# Side-chain replacements in a minibinder against a Rap1a immunity protein

A phenylalanine projects from one of the target's helices into a mostly helical site, where it shares the surface with a tryptophan, a histidine, a tyrosine and several charged residues. The target is a Rap1a immunity protein domain-containing protein from Alphaproteobacteria, and the sequence shown may be a single domain of it. All structures and binding outcomes here are in silico predictions, not measurements.

Target sequence: MRKTLIFTLAAMGLATVAAADSHMASGYSAKDLLQPCFDADNDARDGIFAEIECEQYMLGFVGALKAAGAMDGICLPEQNVADEVRWSYMRWIHESYTARTKLAAEDAVFGSLKDNFGCSN

Starting 71-residue minibinder: MTKEKLLRFFEEFVEKHPNAPEGRKMAKRMMKRLKSGDGVSLSDASFLLFKLAFDEGDEEIVEELQEEVEK

Here is the predicted structure of the unmutated complex.
């Protein structure tokens, strides 16, 4: 009896379970966050509310990273942090829309911060 | 991405979204800048169209545009 066939079937079963995890974005997705970040520029009155929604998410997320000690390698600007993070996020999503909109919002923002505000190494 | 392809995507957006006056205005202004070659990169123009198409929920234009962007 070849033991290799047993491991192959188990691996295919694990891949099936991993495919079920593709629904992790049922919460707040990177695509959901993209909307208020874009709407910030559409209309002076409605844009102000969307800008607050987007930027408060970004500032809250950064605050949580700092509190958790998870800011290693991320160097944010000294001023206009929320606006800089918002613009970098929108550009970051645009670079790879199909893959990046499938992420949970927190994973996408973290990825964007690492890619766009990496400390000088 | 070529300027000619990007202009065709902008034309498609304007044709498909008659009820988006602000988005159409922005698209037409960018098309004029692209044609004149004045002070706009293809990357910045592409980003504008991405935003406009996304705001209208036009996944067809977004996917078509992104196929070129992500090459």
């Amino acid at each position: 009896m070849r033991k290799t066939l047993i491991f192959t079937l188990a691996a295919m079963g694990l891949a099936t379970v991993a495919a079920a995890d593709s629904h992790m974005a049922s919460g707040y997705s990177a695509k959901d966050l993209l909307q208020p970040c874009f709407d910030a520029d559409n209309d002076a009155r409605d844009g102000i509310f969307a800008e607050i929604e987007c930027e408060q998410y970004m500032l809250g997320f950064v605050g949580a990273l700092k509190a958790a000690g998870a800011m290693d390698g991320i160097c944010l600007p000294e001023q206009n942090v929320a606006d800089e993070v918002r613009w970098s996020y929108m550009r970051w999503i645009h670079e790879s829309y199909t893959a990046r909109t499938k992420l949970a919002a927190e994973d996408a923002v973290f990825g964007s911060l690492k890619d766009n505000f990496g400390c000088s190494n | 991405m070529t300027k000619e392809k990007l202009l065709r995507f902008f034309e498609e957006f304007v044709e498909k979204h008659p009820n988006a006056p602000e988005g159409r205005k922005m698209a037409k202004r960018m098309m004029k800048r692209l044609k004149s070659g004045d002070g706009v990169s293809l990357s910045d123009a592409s980003f504008l169209l991405f935003k406009l198409a996304f705001d209208e929920g036009d996944e067809e234009i977004v996917e078509e545009l992104q196929e070129e962007v992500e090459k």

That phenylalanine is target Phe38. In the starting model, Phe47, Phe50, Lys51 and Phe54 of the binder's third helix lay against it, while the fourth helix ran past target His94 and Tyr97. Each round made replacements in the baseline, the best design up to that point, and was compared with it.

## Round 1: Gly23 to Arg

Replacing Gly23 with Arg in the binder's second helix raised the predicted affinity. Neither residue held a consistent contact with the target, so the interface does not explain the gain. Arginine generally favors a helix more than glycine does, which may have helped. Arg23 entered the baseline.

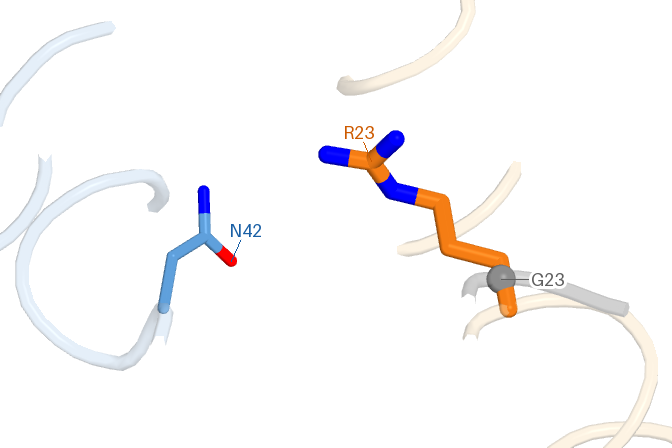
Gly23 to Arg near target Asn42, with the old side chain in gray, the new one in orange and target residues in blue. Each close-up shows one of several predicted models, with close polar atoms joined by dashes; a bond that most other predictions lack is treated as absent in the text.

## Round 2: Phe54 to Met and Asp55 to Ile

With Phe54 changed to Met and Asp55 to Ile, both in the third helix, the design was predicted to bind better. Met54 kept the contacts with target Leu34, Gln35 and Phe38, gave up Lys31 and Tyr97, and added a backbone hydrogen bond with Gln35. Asp55 had sat near the like charge of target Asp39, whereas Ile55 rested against Phe38 and Asn42. Binder Lys51 also gained a salt bridge to target Asp41.

Trading charge repulsion for nonpolar contact plausibly helped, although neither replacement was tested alone. Both were carried forward.

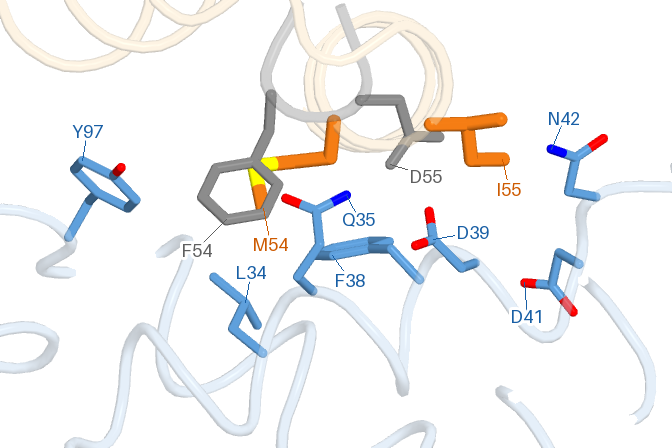
Phe54 to Met and Asp55 to Ile, with target Leu34, Gln35, Phe38, Asp39 and Asn42.

## Round 3: Phe50 to Met

Changing Phe50 to Met lowered the predicted affinity sharply. This third-helix ring had lain against target Phe38, His94 and Tyr97, and without it the binder could not be placed reliably. A flexible chain probably cannot substitute for a broad, flat surface among these aromatic residues. Phe50 was retained.

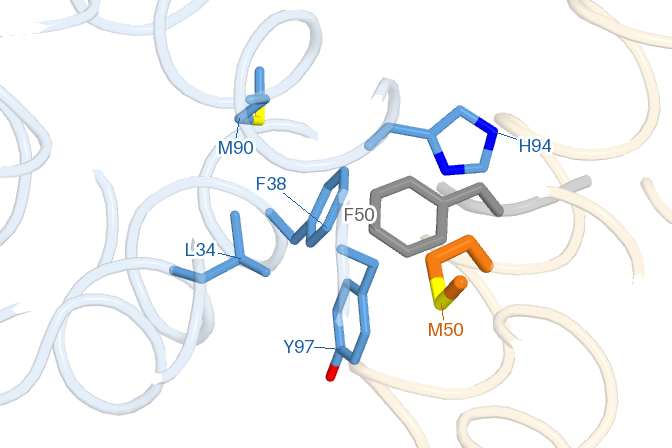
Phe50 to Met, with target Phe38, His94 and Tyr97.

## Round 4: Glu70 to Tyr

The Glu70 to Tyr variant came out far behind in the prediction. From the end of the fourth helix, Glu70 had touched target Ser96 and Tyr97 and hydrogen-bonded to Thr98 and to the backbone of both Tyr97 and Thr98. The variant yielded no trustworthy complex, possibly because tyrosine cannot reproduce the bonds of a carboxylate. Glu70 stayed.

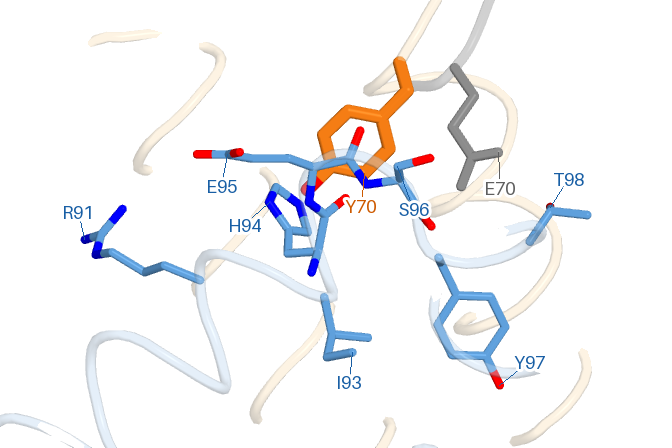
Glu70 to Tyr laid onto the earlier design's pose, with target Ser96, Tyr97 and Thr98.

## Round 5: Ile55 to Phe

Predicted affinity decreased greatly when Ile55 became Phe. The ring still met target Asn42 but lost Phe38, and neighboring binder Met54 no longer lay against target Gln35. The larger side chain apparently fitted this spot poorly despite being hydrophobic. The baseline kept Ile55.

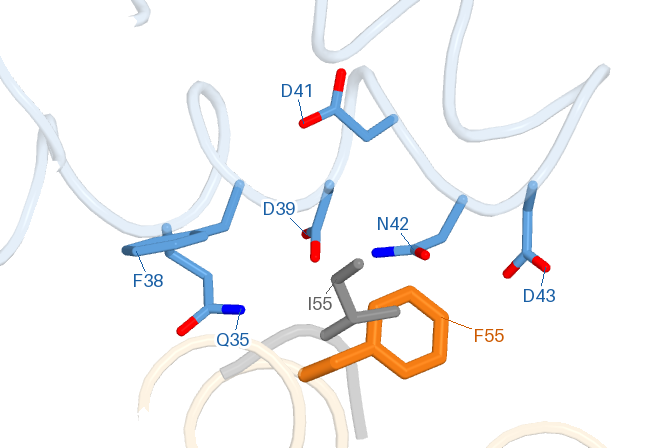
Ile55 to Phe, with target Gln35, Phe38 and Asn42.

## Round 6: Asp44 to Ile

With Ile in place of Asp44, the design was predicted to bind much worse. Asp44, early in the third helix, had formed a salt bridge with target Arg91, and the isoleucine found no lasting partner. Binder Gln66 and Val69 regained contacts with target His94, but these evidently did not make up for the charge pair. Asp44 was kept.

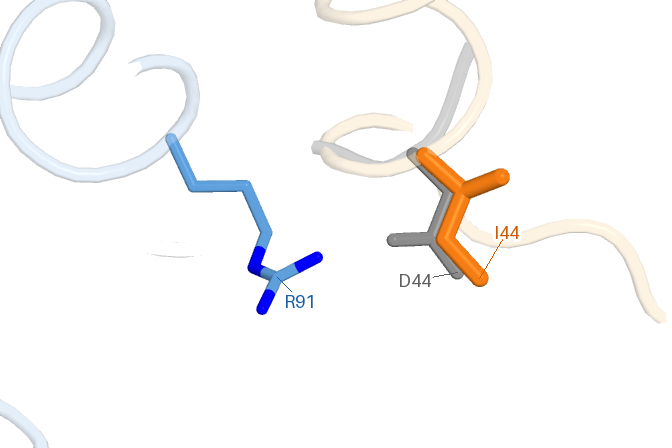
Asp44 to Ile, with target Arg91.

## Round 7: Phe47 to Trp

Replacing Phe47 with Trp gave a lower predicted affinity. Both rings contacted target Phe38, Trp87, Met90, Arg91 and His94. With Trp, however, binder Asp44 lost its salt bridge to Arg91 and binder Ser46 lost its hydrogen bond to His94, although some contacts formed elsewhere. The bulkier ring may have nudged the third helix out of position, and it was not adopted.

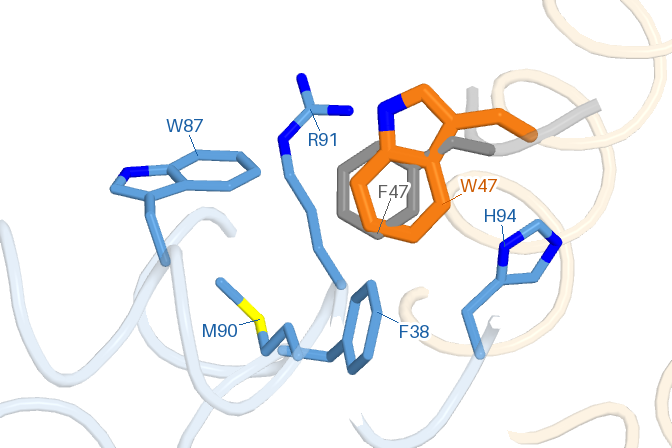
Phe47 to Trp, with target Phe38, Trp87, Met90, Arg91 and His94.

## Round 8: Phe50 to Leu and Met54 to His

Changing Phe50 to Leu and Met54 to His left the design far behind in the prediction. No dependable arrangement emerged to replace the contacts that these residues had made around target Phe38. Loss of the ring at position 50 could be sufficient, as round 3 suggested, but a polar histidine beside target Leu34 may also have contributed. Both replacements were dropped.

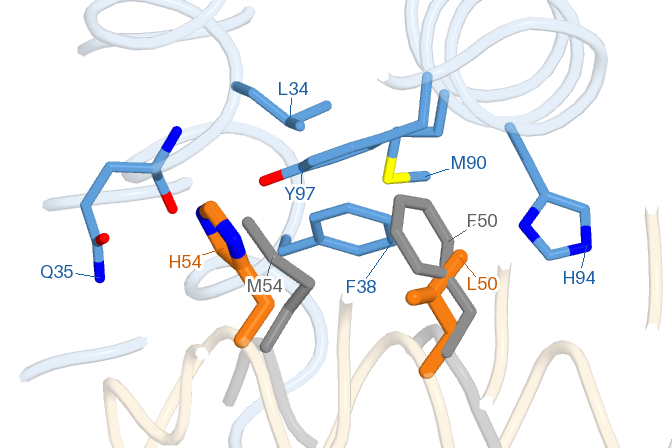
Phe50 to Leu and Met54 to His, with target Leu34, Gln35, Phe38, His94 and Tyr97.

## Round 9: Gln66 to Met

Predicted affinity increased when Gln66 in the fourth helix was replaced with Met. Glutamine had touched target Tyr97 and hydrogen-bonded to the backbone of His94, whereas methionine lay against both residues. Binder Glu63 gained a salt bridge to target Lys31 and a hydrogen bond to Tyr97, and binder Phe47 gained a backbone hydrogen bond with His94. Binder Glu70 lost some packing but kept its hydrogen bonds.

A pliable nonpolar chain seems to suit these two target rings better than an amide. Met66 joined the baseline.

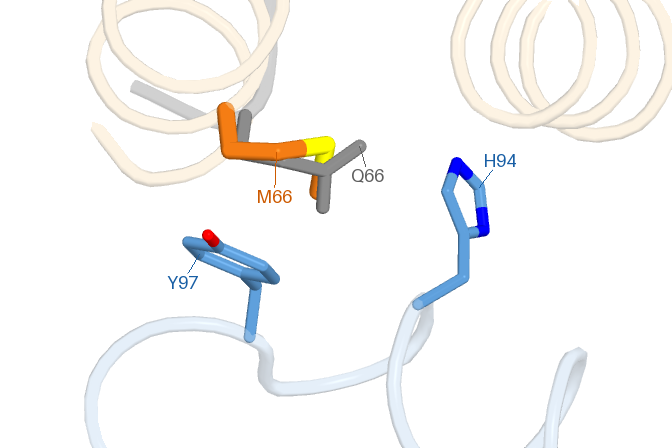
Gln66 to Met, with target His94 and Tyr97.

## Round 10: Met66 to Tyr and Glu70 to Leu

The variant combining Met66 to Tyr with Glu70 to Leu was predicted to bind far worse. Its position on the target was too uncertain to assign contacts. Leucine cannot make Glu70's hydrogen bonds to target Tyr97 and Thr98, and tyrosine may be too bulky beside His94, but the two effects could not be separated. The baseline was unchanged.

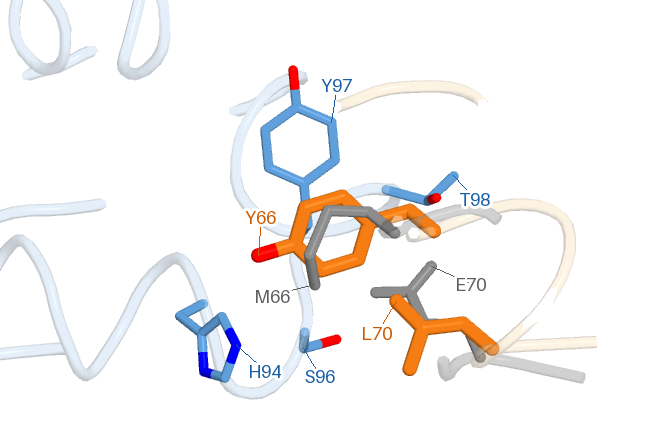
Met66 to Tyr and Glu70 to Leu laid onto the earlier design's pose, with target His94, Tyr97 and Thr98.

## Round 11: Ser46 to Ala and Ile55 to Glu

Predicted affinity was lower with Ser46 changed to Ala and Ile55 to Glu. Lacking a hydroxyl, Ala46 lost the hydrogen bond to target His94 and only grazed it. Glu55 made a backbone hydrogen bond with target Asn42 but gave up Phe38, and it returned a negative charge to the vicinity of Asp39 and Asp41. Either replacement could account for the decrease, and neither was kept.

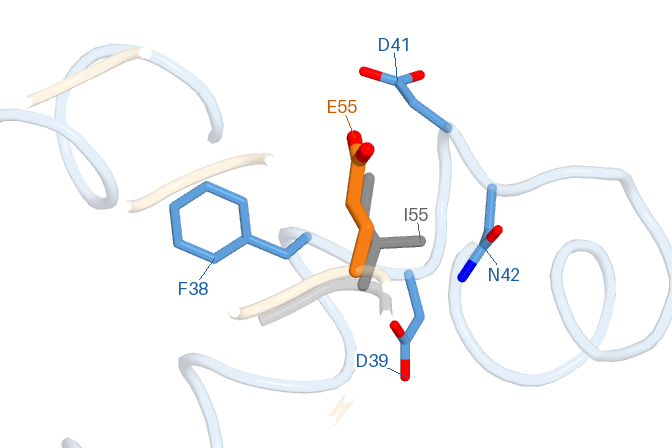
Ile55 to Glu, with target Phe38, Asp39, Asp41 and Asn42.

## Round 12: Ser43 to Asp

Replacing Ser43 with Asp left the predicted affinity essentially unchanged. This third-helix serine had only brushed target His94, while the aspartate formed a salt bridge with Arg91. Because binder Asp44 already paired with that arginine, a second acid may have had little to add. Ser43 remained.

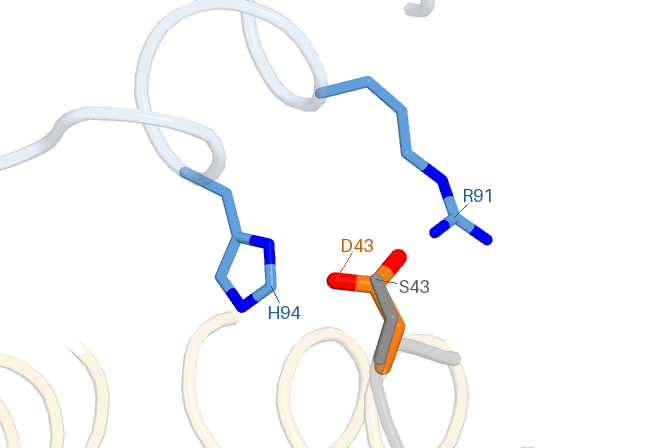
Ser43 to Asp, with target Arg91 and His94.

## Round 13: Arg23 to Lys and Glu63 to Asp

With Arg23 changed to Lys and Glu63 to Asp, the design came out about level in the prediction. Lys23 hydrogen-bonded to target Asn42, which Arg23 had merely skimmed in the baseline. In the fourth helix, the shorter Asp63 lost the salt bridge to target Lys31 and the hydrogen bond to Tyr97. The gain and losses may have canceled, or each may have mattered little. The pair was not carried forward.

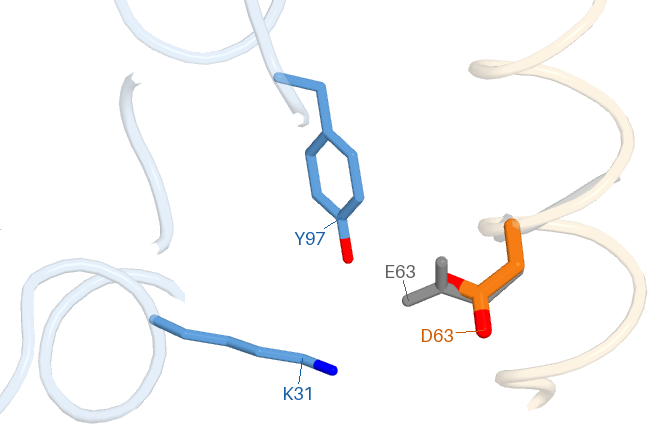
Glu63 to Asp, with target Lys31 and Tyr97.

## Round 14: Ile55 to Ala

Shortening Ile55 to Ala caused a large decrease in predicted affinity. Alanine no longer reached target Phe38 or Asn42 and made only glancing contact with Gln35 and Asp39. Binder Glu63 also lost its hold on target Tyr97. Together with round 5, this suggested that position 55 needs a side chain of suitable size as well as nonpolar character. Ile55 stayed.

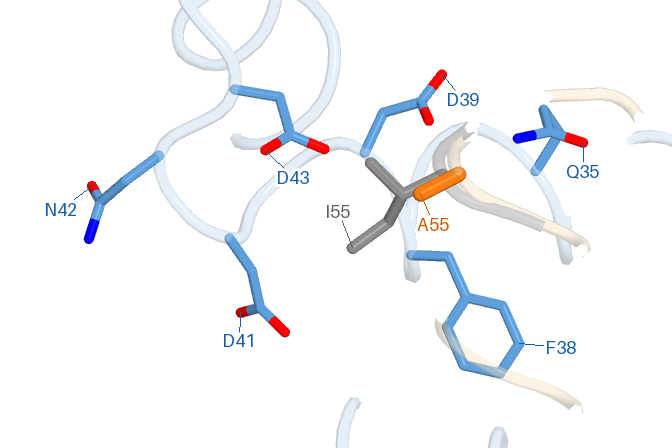
Ile55 to Ala, with target Gln35, Phe38, Asp39 and Asn42.

## Round 15: Phe47 to Tyr

The Phe47 to Tyr variant was predicted to bind much worse. Phenylalanine had nestled among target Phe38, Trp87, Met90, Arg91 and His94, but tyrosine maintained no contact with the target, and binder Glu63 parted from target Tyr97. The pocket probably offers neither room nor a partner for the added hydroxyl. The replacement was discarded.

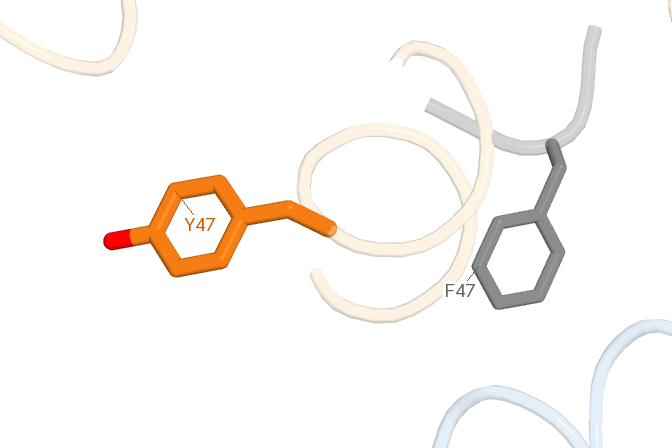
Phe47 to Tyr, with the earlier binder laid onto the variant's pose.

## Round 16: Phe47 to Leu

With Leu replacing Phe47, predicted affinity was far lower. Leucine touched the same target residues, but the backbone hydrogen bond with His94 disappeared, as did binder Glu63's links to target Lys31 and Tyr97. New contacts from binder Arg23 and Phe50 did not compensate. A smaller, nonaromatic side chain likely fills the pocket less well even when its neighbors are the same. Phe47 was retained.

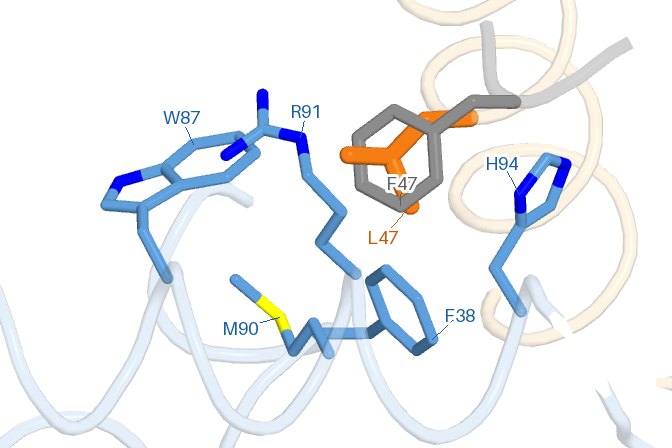
Phe47 to Leu, with target Phe38, Trp87, Met90, Arg91 and His94.

## Round 17: Arg23 to Tyr and Phe47 to Asn

Changing Arg23 to Tyr and Phe47 to Asn put the design well behind in the prediction. The model did not settle on a credible complex. Arg23 had been marginal to the interface, so a small polar amide in the pocket by target Trp87 and Met90 is the likelier cause, though it was not tested alone. Neither replacement was adopted.

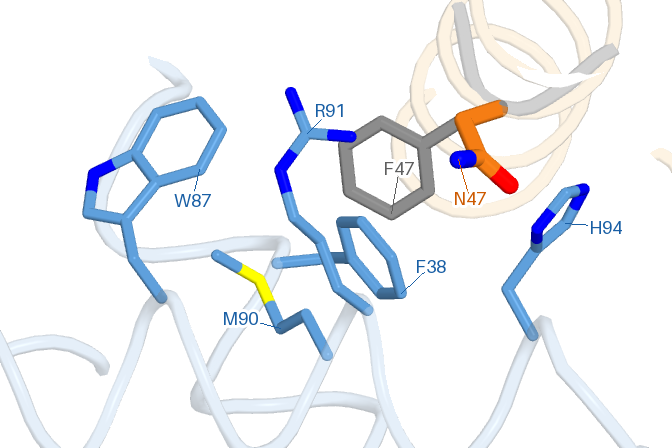
Phe47 to Asn laid onto the earlier design's pose, with target Phe38, Trp87, Met90, Arg91 and His94.

## The best design

The round 9 design was the best overall, carrying Gly23 to Arg, Phe54 to Met, Asp55 to Ile and Gln66 to Met. It was predicted to bind far better than the starting design, and its interface was modelled with confidence.

Final sequence: MTKEKLLRFFEEFVEKHPNAPERRKMAKRMMKRLKSGDGVSLSDASFLLFKLAMIEGDEEIVEELMEEVEK

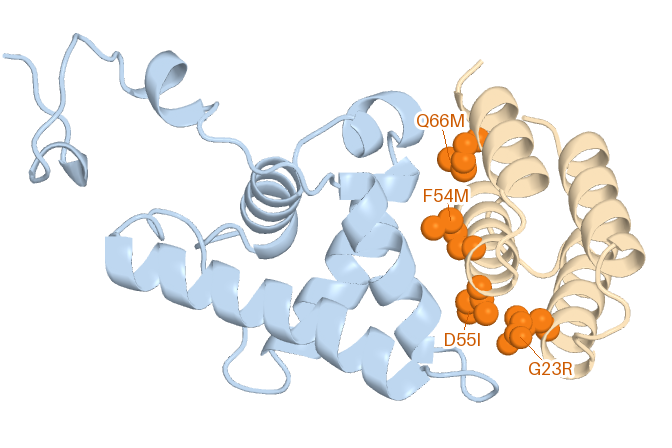
The final complex, with the target in pale blue, the binder in pale orange and side chains that differ from the start as orange spheres.

## What the target wants from a binder

The predictions favored two binder phenylalanines at the center: Phe47 in the pocket of target Phe38, Trp87, Met90, Arg91 and His94, and Phe50 against Phe38, His94 and Tyr97. Larger, smaller and hydroxylated side chains all fell behind at position 47, as did both variants lacking the ring at position 50.

Around this core they favored medium-sized nonpolar residues: Ile55 against target Phe38 and Asn42, Met66 against His94 and Tyr97, and Met54 beside Leu34, although Met54 was never assessed alone. At the edges they favored an acid at position 44 for target Arg91 and a glutamate at position 70 for Tyr97 and Thr98. Binder Ser46, Lys51 and Glu63 supplied further polar contacts whose individual value was not established, and the benefit of Arg23 remained unexplained.

The predictions argued against changing either central ring, removing the acids at positions 44 and 70, or placing a very small, bulky or probably acidic residue at position 55. A second acid for target Arg91 brought no predicted gain.